Interviewer: The target is CsiE, a stationary phase inducible protein from Enterobacteriaceae, and the binder is a 75-residue minibinder.

The target sequence, possibly one domain of the protein, is: MMPTLAPPSVLSAPQRRCQILLTLFQPGLTATTATFSELNGVDDDIASLDISETGREILRYHQLTLTTGYDGSYRVEGTVLNQRLCLFHWLRRGFRLCPSFITSHFTPALKSELKQRGIARNFYDVPIYKR

The starting binder is: SLKEEIIESLRRAREAVEDAVENGISDEDEEKLLDEGIFIVKIAIIYYKTTGSEEVLEEFEEFMEVLEILVKMYQ

The predicted pose of the binder on its target:
Amino acid sequence: MMPTLAPPSVLSAPQRRCQILLTLFQPGLTATTATFSELNGVDDDIASLDISETGREILRYHQLTLTTGYDGSYRVEGTVLNQRLCLFHWLRRGFRLCPSFITSHFTPALKSELKQRGIARNFYDVPIYKR
Amino acid sequence: SLKEEIIESLRRAREAVEDAVENGISDEDEEKLLDEGIFIVKIAIIYYKTTGSEEVLEEFEEFMEVLEILVKMYQ
Repeated sequence: MMPTLAPPSVLSAPQRRCQILLTLFQPGLTATTATFSELNGVDDDIASLDISETGREILRYHQLTLTTGYDGSYRVEGTVLNQRLCLFHWLRRGFRLCPSFITSHFTPALKSELKQRGIARNFYDVPIYKR
Repeated sequence: SLKEEIIESLRRAREAVEDAVENGISDEDEEKLLDEGIFIVKIAIIYYKTTGSEEVLEEFEEFMEVLEILVKMYQ
């Protein structure tokens, strides 16, 4: 299965929205319209439309609100449960739409998380799932 | 093996979600379950992308299907 047929370095609208949303769920990241213009290789006008469409989608399907702070940064507001479920949905979808982005975007953060939890590359069962 | 450990972790996560659907779950335990689920899913995604393991992909998809049932119960 081919996760994308887009030309090299050109992202479709669904791919751009996926990258926006997965970036918004990274802890400690301050993201503005310029952040997403650079990330997705598009003008600020297109990034603004993609951000607006992302906000509409997460509100409709996940009851989450995309808000803008006075510094122009975006954040996702809503219950923790809905944020987690939204992230699961977009991980599943991004796995197919943007596989290289997921691998490169998550590997440094995942490596840090593995060190914090003490999980070696063997990926021992996490406590809640261990026999 | 690493593949078997990832598959087992996904399977146990799915079983925990199935238990929550059948028997209920507190908000605190639900948040913990979802946090650990996200951790396992991230590992599974990276493992699939680097190895192409269809077994990991299959187990990931089955976990996601059960998770969607839990979501519908609490909307």

What is the site like?

Designer: It is a mostly helical surface with a mix of nonpolar and charged side chains. Structures and outcomes here are computed, not measured, with binding judged by how a prediction model rates each interface. Each candidate is compared with the parent sequence, meaning the best design so far.

Interviewer: What does L57→P do in the binder's third helix?

Designer: It is predicted to impair binding and is dropped. Proline tends to disrupt helices, but neither version is placed reliably on the target, so contacts cannot confirm that explanation.

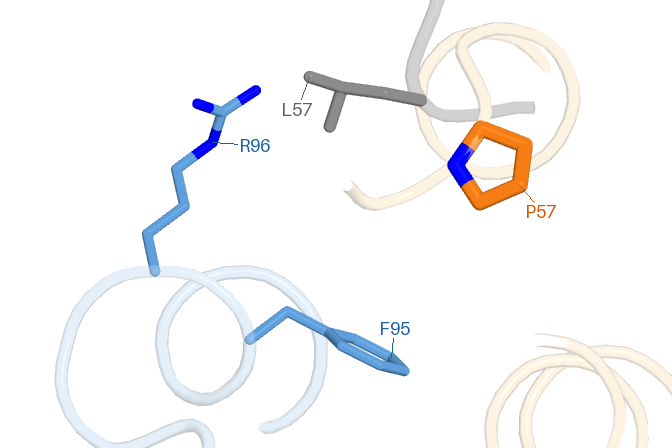
L57→P is shown with target F95 and R96; in close-ups the old side chain is gray, the new one orange and target residues blue. Throughout, dashed lines are the polar contacts of just the one model drawn; only those that persist from model to model count as bonds in the text.

Interviewer: And K49→H, in the second helix?

Designer: That is predicted to boost binding greatly, and it becomes the parent sequence. The binder now has a well-defined position, with H49 resting against target F95 and P99 and hydrogen bonding to the F95 backbone. A compact ring probably suits this patch better than a flexible, charged lysine.

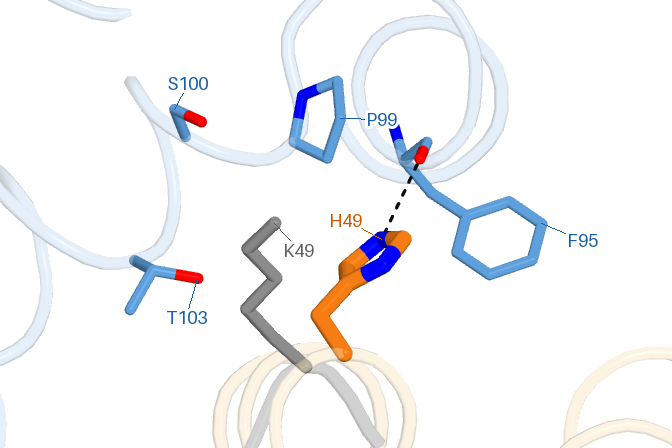
K49→H is shown with target F95, P99, S100 and T103.

Interviewer: How does M64→D fare in the third helix?

Designer: It is predicted to diminish binding sharply, so methionine stays. Binder M64 lies against target F88 and R92, and with aspartate no reliable arrangement emerges. This parent sequence may depend on that packing.

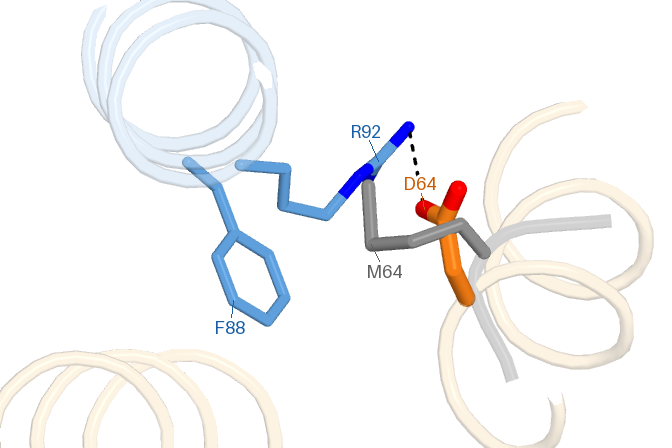
M64→D is shown with target F88 and R92.

Interviewer: What about E31→Y, E36→Q and I43→S in the second helix, with M64→E?

Designer: Together they are predicted to impair binding severely, and none is kept. In the parent sequence, binder E31 and E36 form salt bridges with target R84 and R117 respectively, while binder I43 touches target F123. The candidate alters all of these, plus the methionine, and has no dependable placement. No single replacement can be blamed.

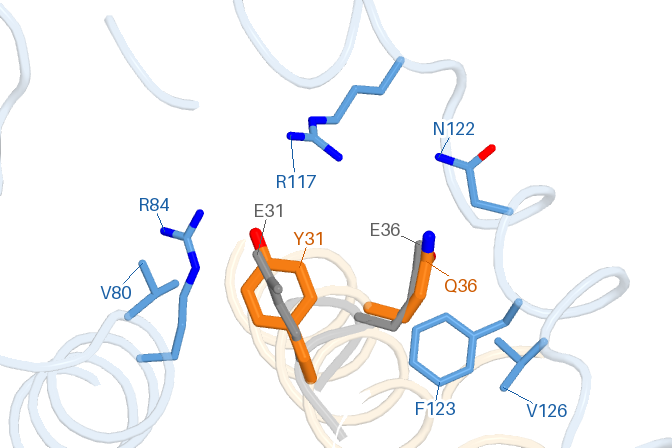
E31→Y and E36→Q are shown with target residues including V80, R84, R117 and F123.

Interviewer: Suppose E36→V, I43→M and T50→L in the second helix come with F60→D in the third?

Designer: Predicted binding is again greatly diminished, and the set is discarded. Besides the contacts at 36 and 43, it puts at risk binder T50 against target I128 and binder F60 against target F95. Aspartate beside an aromatic ring could be costly, but the placement is too uncertain to tell.

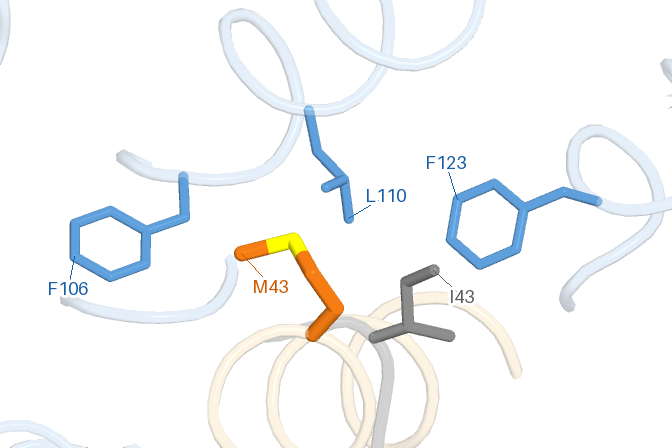
I43→M is shown with target F106, L110 and F123, with the variant laid onto the parent sequence's pose.

Interviewer: What happens with V17→L, E31→I, I43→V and L67→A, spread over the three helices?

Designer: This combination is predicted to improve binding, and all four carry forward. Binder position 31 trades its salt bridge with target R84 for nonpolar contact with V80 and L81. Position 43 moves from target F123 to L110, position 67 still touches target F88, and position 17 has no consistent partner either way.

Elsewhere, binder E68 swaps a salt bridge with target R92 for a hydrogen bond to H89, and packing grows at target L81 and L85 while receding at L91. Covering that nonpolar patch around L81 may help, though the credit cannot be divided.

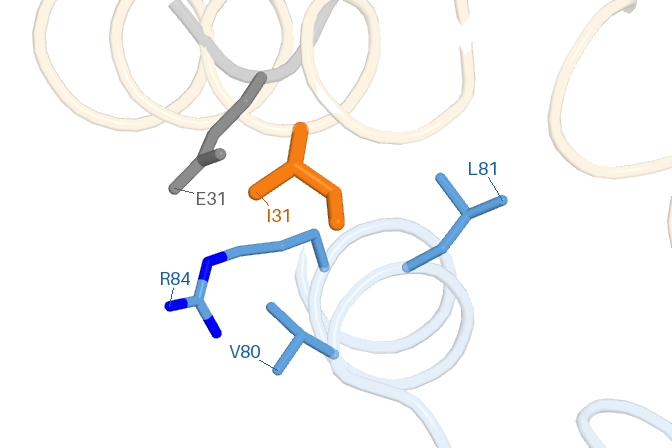
E31→I is shown with target V80, L81 and R84.

Interviewer: Does I31→L make a difference?

Designer: Predicted binding is essentially unchanged, so isoleucine stays. Both side chains cover target V80 and L81, suggesting that either shape serves. Binder E36 gains a salt bridge with target R121, while binder D35 stops packing against target R84.

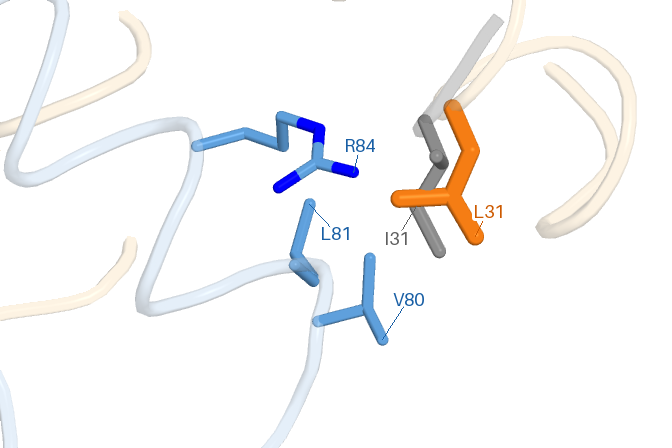
I31→L is shown with target V80, L81 and R84.

Interviewer: And V71→L, late in the third helix?

Designer: It is predicted to impair binding and is not kept. Either residue touches target L85, but binder L70 loses its contact there, and binder E68 switches from target H89 back to R92. The longer side chain may unsettle its neighbours.

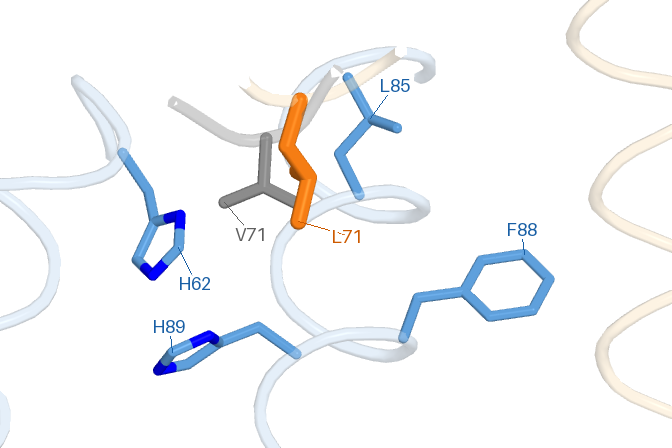
V71→L is shown with target H62, L85, F88 and H89.

Interviewer: What does M64→D do in the current parent sequence?

Designer: Here it is predicted to improve binding greatly, and it is adopted. Methionine's packing against target F88 and R92 gives way to a salt bridge with R92. Binder D27, V41 and K42 gain contacts with target L81, R92 and L91 respectively, although binder E61 loses its own bridge to R92.

The same replacement thus has opposite outcomes in backgrounds four residues apart. Perhaps the smaller binder A67 leaves room for the charges to pair, but no candidate isolates that.

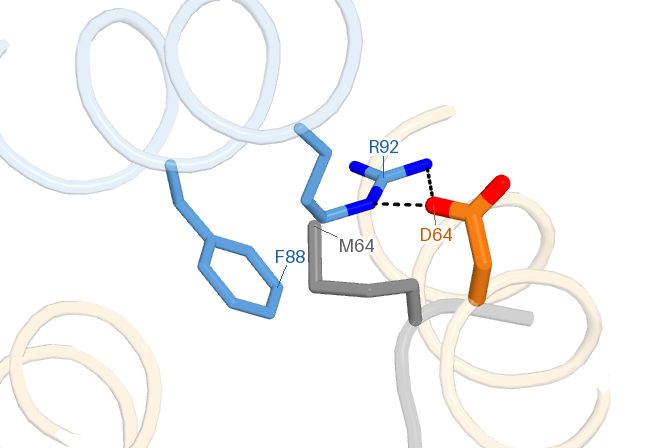
M64→D is shown with target F88 and R92.

Interviewer: How about I31→E, H49→V, T50→E and A67→V together?

Designer: They are predicted to diminish binding markedly, and the parent sequence stands. The binder shifts: position 31 loses target V80, and position 49 leaves target P99 and S100, touching T103 and T107. Binder F39 also loses target L110 and E113. A new salt bridge from binder E50 to target K111, and contact from binder V67 to target H89, apparently do not compensate.

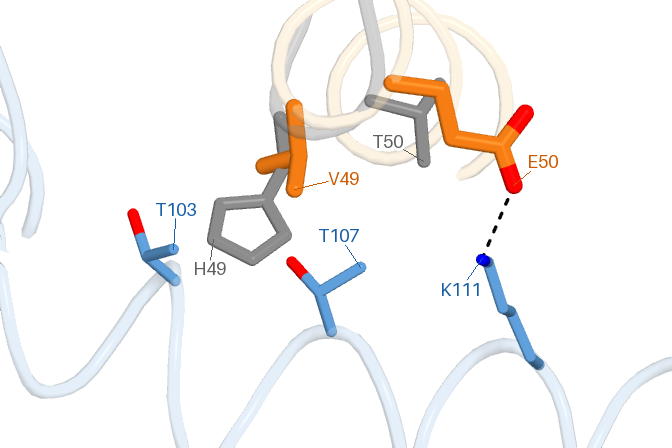
H49→V and T50→E are shown with target T103, T107 and K111, with the old binder laid onto the new pose.

Interviewer: What of Q75→R, at the binder's tail?

Designer: It leaves predicted binding about level and is not retained. Both residues lean on target Y61, and the added charge finds no new partner.

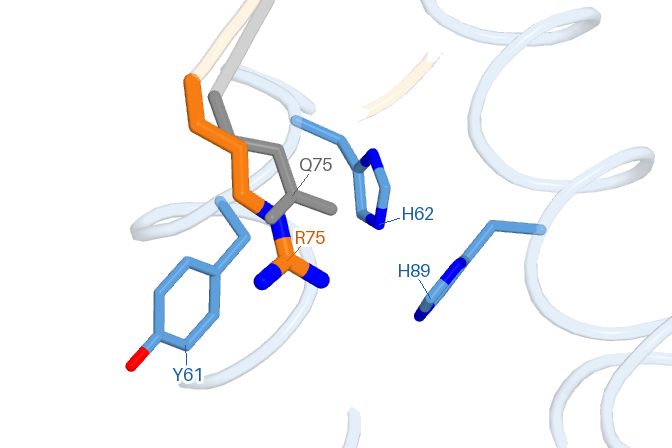
Q75→R is shown with target Y61, H62 and H89.

Interviewer: And E5→I, in the first helix?

Designer: No real change in binding is predicted, so glutamate remains. It only grazes target N122 and F123, and isoleucine only brushes target Y124. The position seems peripheral.

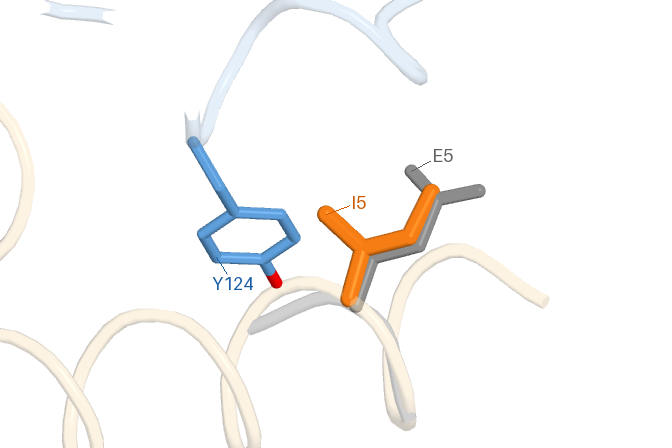
E5→I is shown with target Y124, with the old binder laid onto the new pose.

Interviewer: How does I31→L behave now that the binder carries D64?

Designer: Predicted binding again holds steady, and isoleucine is kept. Leucine retains target V80 and L81 and also reaches R84, while binder Y74 takes over from binder D27 against L81. Nonpolar character appears to matter more here than branching.

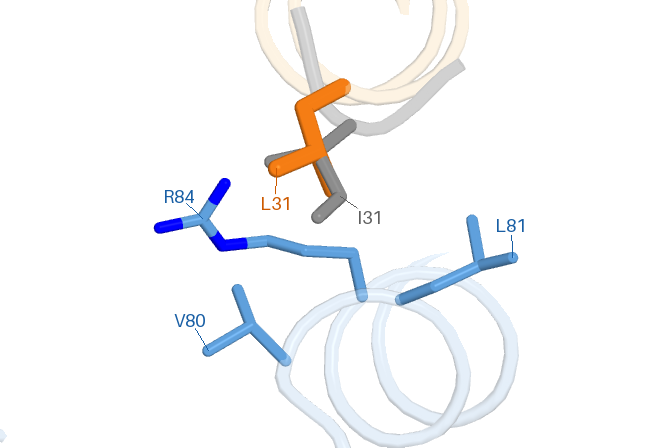
I31→L is shown with target V80, L81 and R84.

Interviewer: What comes of H49→Y?

Designer: Binding is expected to stay much the same, so histidine remains. It now sits against target P99, S100 and T103, hydrogen bonding to S100. Tyrosine instead meets target P3, L5, F95 and P99 and bonds to the F95 backbone. Either ring with a polar group seems acceptable.

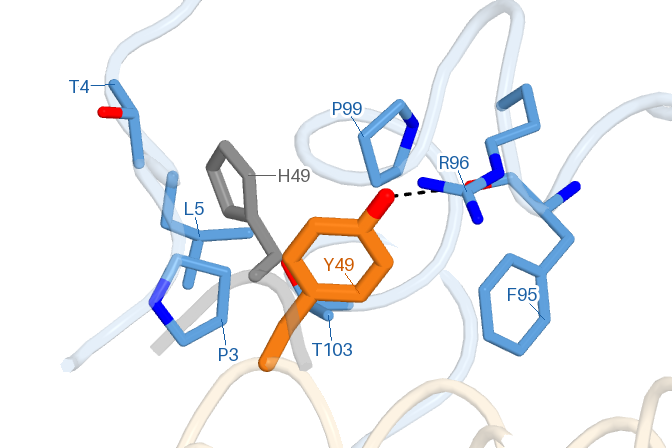
H49→Y is shown with target residues including P3, L5, F95, P99 and T103.

Interviewer: And A67→F, in the third helix?

Designer: That is predicted to impair binding heavily and is rejected. Phenylalanine keeps alanine's contacts with target F88 and R92 and adds L85. However, binder V71 loses target F88 and H89, and binder V41 moves from target R92 to F88. The bulky ring probably crowds a closely fitted region.

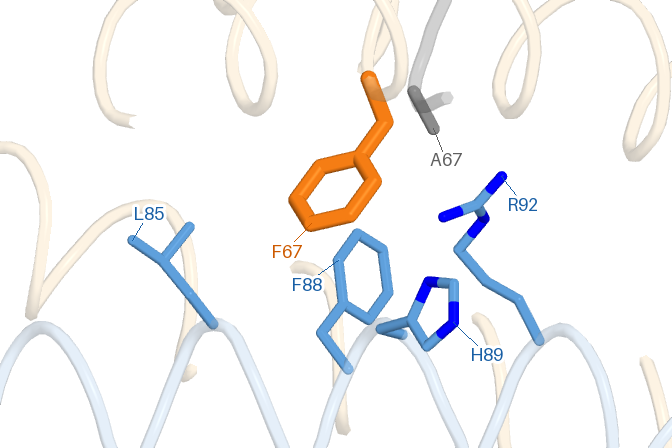
A67→F is shown with target L85, F88, H89 and R92.

Interviewer: What about F39→V, in the second helix?

Designer: Predicted binding hardly moves, and phenylalanine stays. Its ring spans target L110, E113, L114 and R117, whereas valine touches target I119. Binder V43 picks up target L114, which may offset some of the loss.

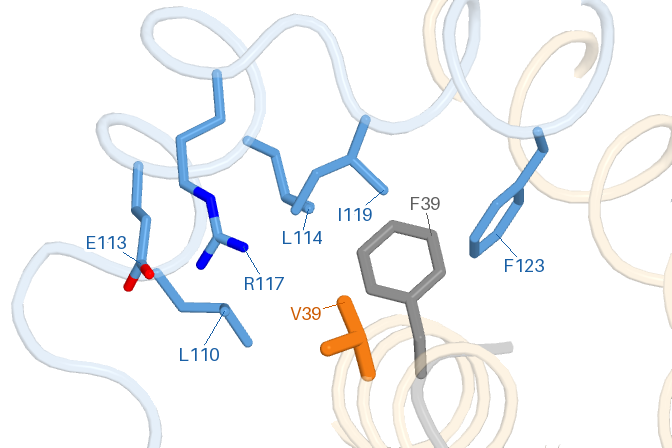
F39→V is shown with target L110, E113, L114, R117, I119 and F123.

Interviewer: How does I38→Y in the second helix fare with E61→D, F63→V and E68→F in the third?

Designer: The group is predicted to diminish binding drastically and is set aside. In the parent sequence, binder I38 nestles among target L87, F88 and L91, binder F63 meets target F88, and binder E68 pairs with target R92. Binder E61 has no regular partner. The candidate cannot be placed reliably, so crowding, lost packing and lost charge are all possible causes.

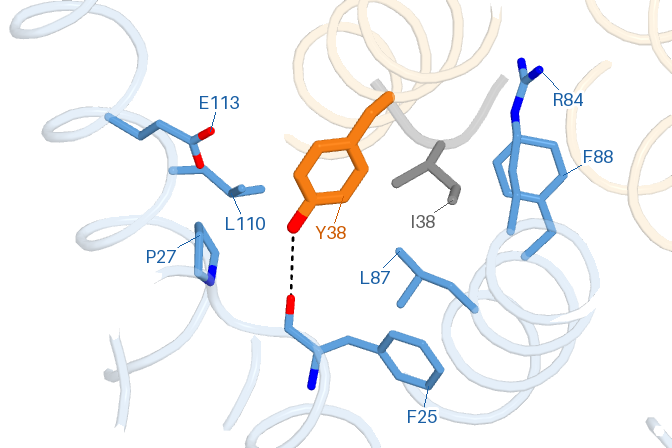
I38→Y is shown with target residues including R84, L87, F88 and L110.

Interviewer: What does D64→L do?

Designer: It is predicted to impair binding substantially, so aspartate stays. Leucine still touches target R92 but cannot form the salt bridge, and binder E36 loses its bridge to target R117 too. As with methionine, nonpolar contact seems a poor substitute for charge pairing in this background.

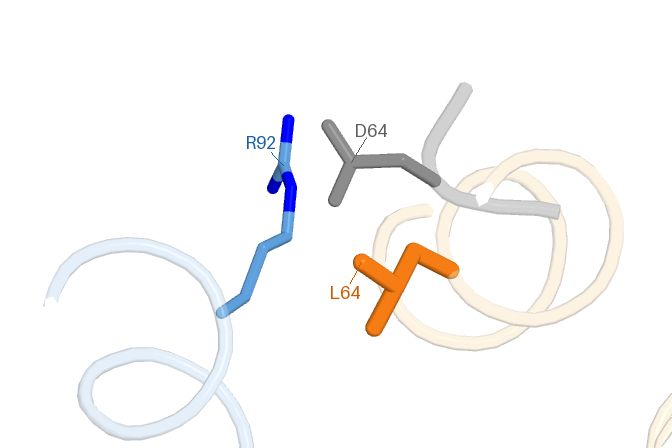
D64→L is shown with target R92.

Interviewer: And T50→M, in the second helix?

Designer: The predicted effect on binding is neutral, and threonine is retained. Its contact with target I128 disappears, as does the hydrogen bond from binder H49 to target S100. Methionine finds no lasting partner, so both contacts appear dispensable.

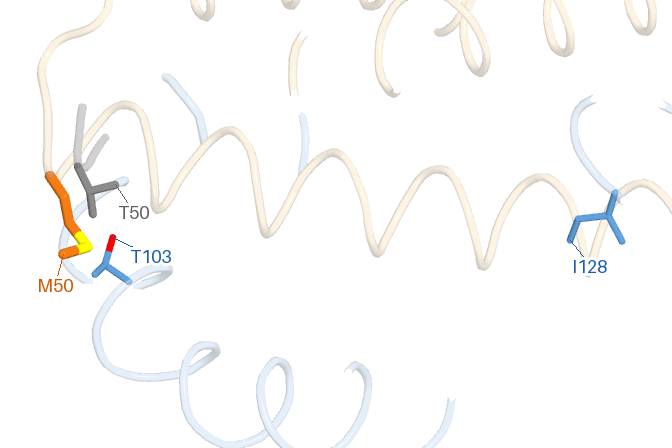
T50→M is shown with target T103 and I128.

Interviewer: Which candidate ranks highest overall?

Designer: The one carrying V17→L, E31→I, I43→V, K49→H, M64→D and L67→A. Together these are predicted to boost binding far above the start, with a confidently modelled interface.

Its sequence is: SLKEEIIESLRRAREALEDAVENGISDEDEIKLLDEGIFIVKVAIIYYHTTGSEEVLEEFEEFDEVAEILVKMYQ

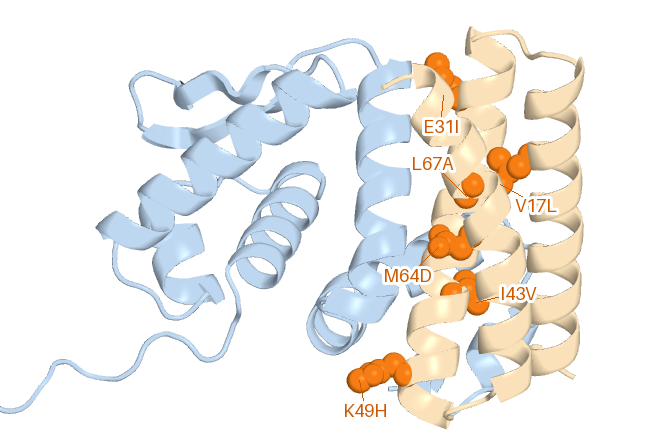
The whole final complex shows the target in pale blue, the binder in pale orange and side chains that differ from the start as orange spheres.

Interviewer: So what does this target want from a binder?

Designer: The predictions favor a nonpolar face built from the second and third helices. Isoleucine or leucine at binder position 31 covers target V80 and L81. Binder L34, I38 and F63 gather around target F88, and binder I45, Y48, L57 and F60 around target F95. Binder position 49 suits a hydrogen-bonding ring, histidine or tyrosine, beside target P99.

They also favor acidic partners for the target's arginines: binder D35 for R84, E36 for R117, and D64 and E68 for R92. Aspartate at 64 is favored only alongside binder L17, I31, V43 and A67, so those are best kept together.

Binder positions 5, 39, 50 and 75 tolerate the single replacements tried. The predictions argue against lysine at 49, proline at 57, leucine at 71, a bulky ring at 67, and a nonpolar residue at 64 once its salt bridge can form.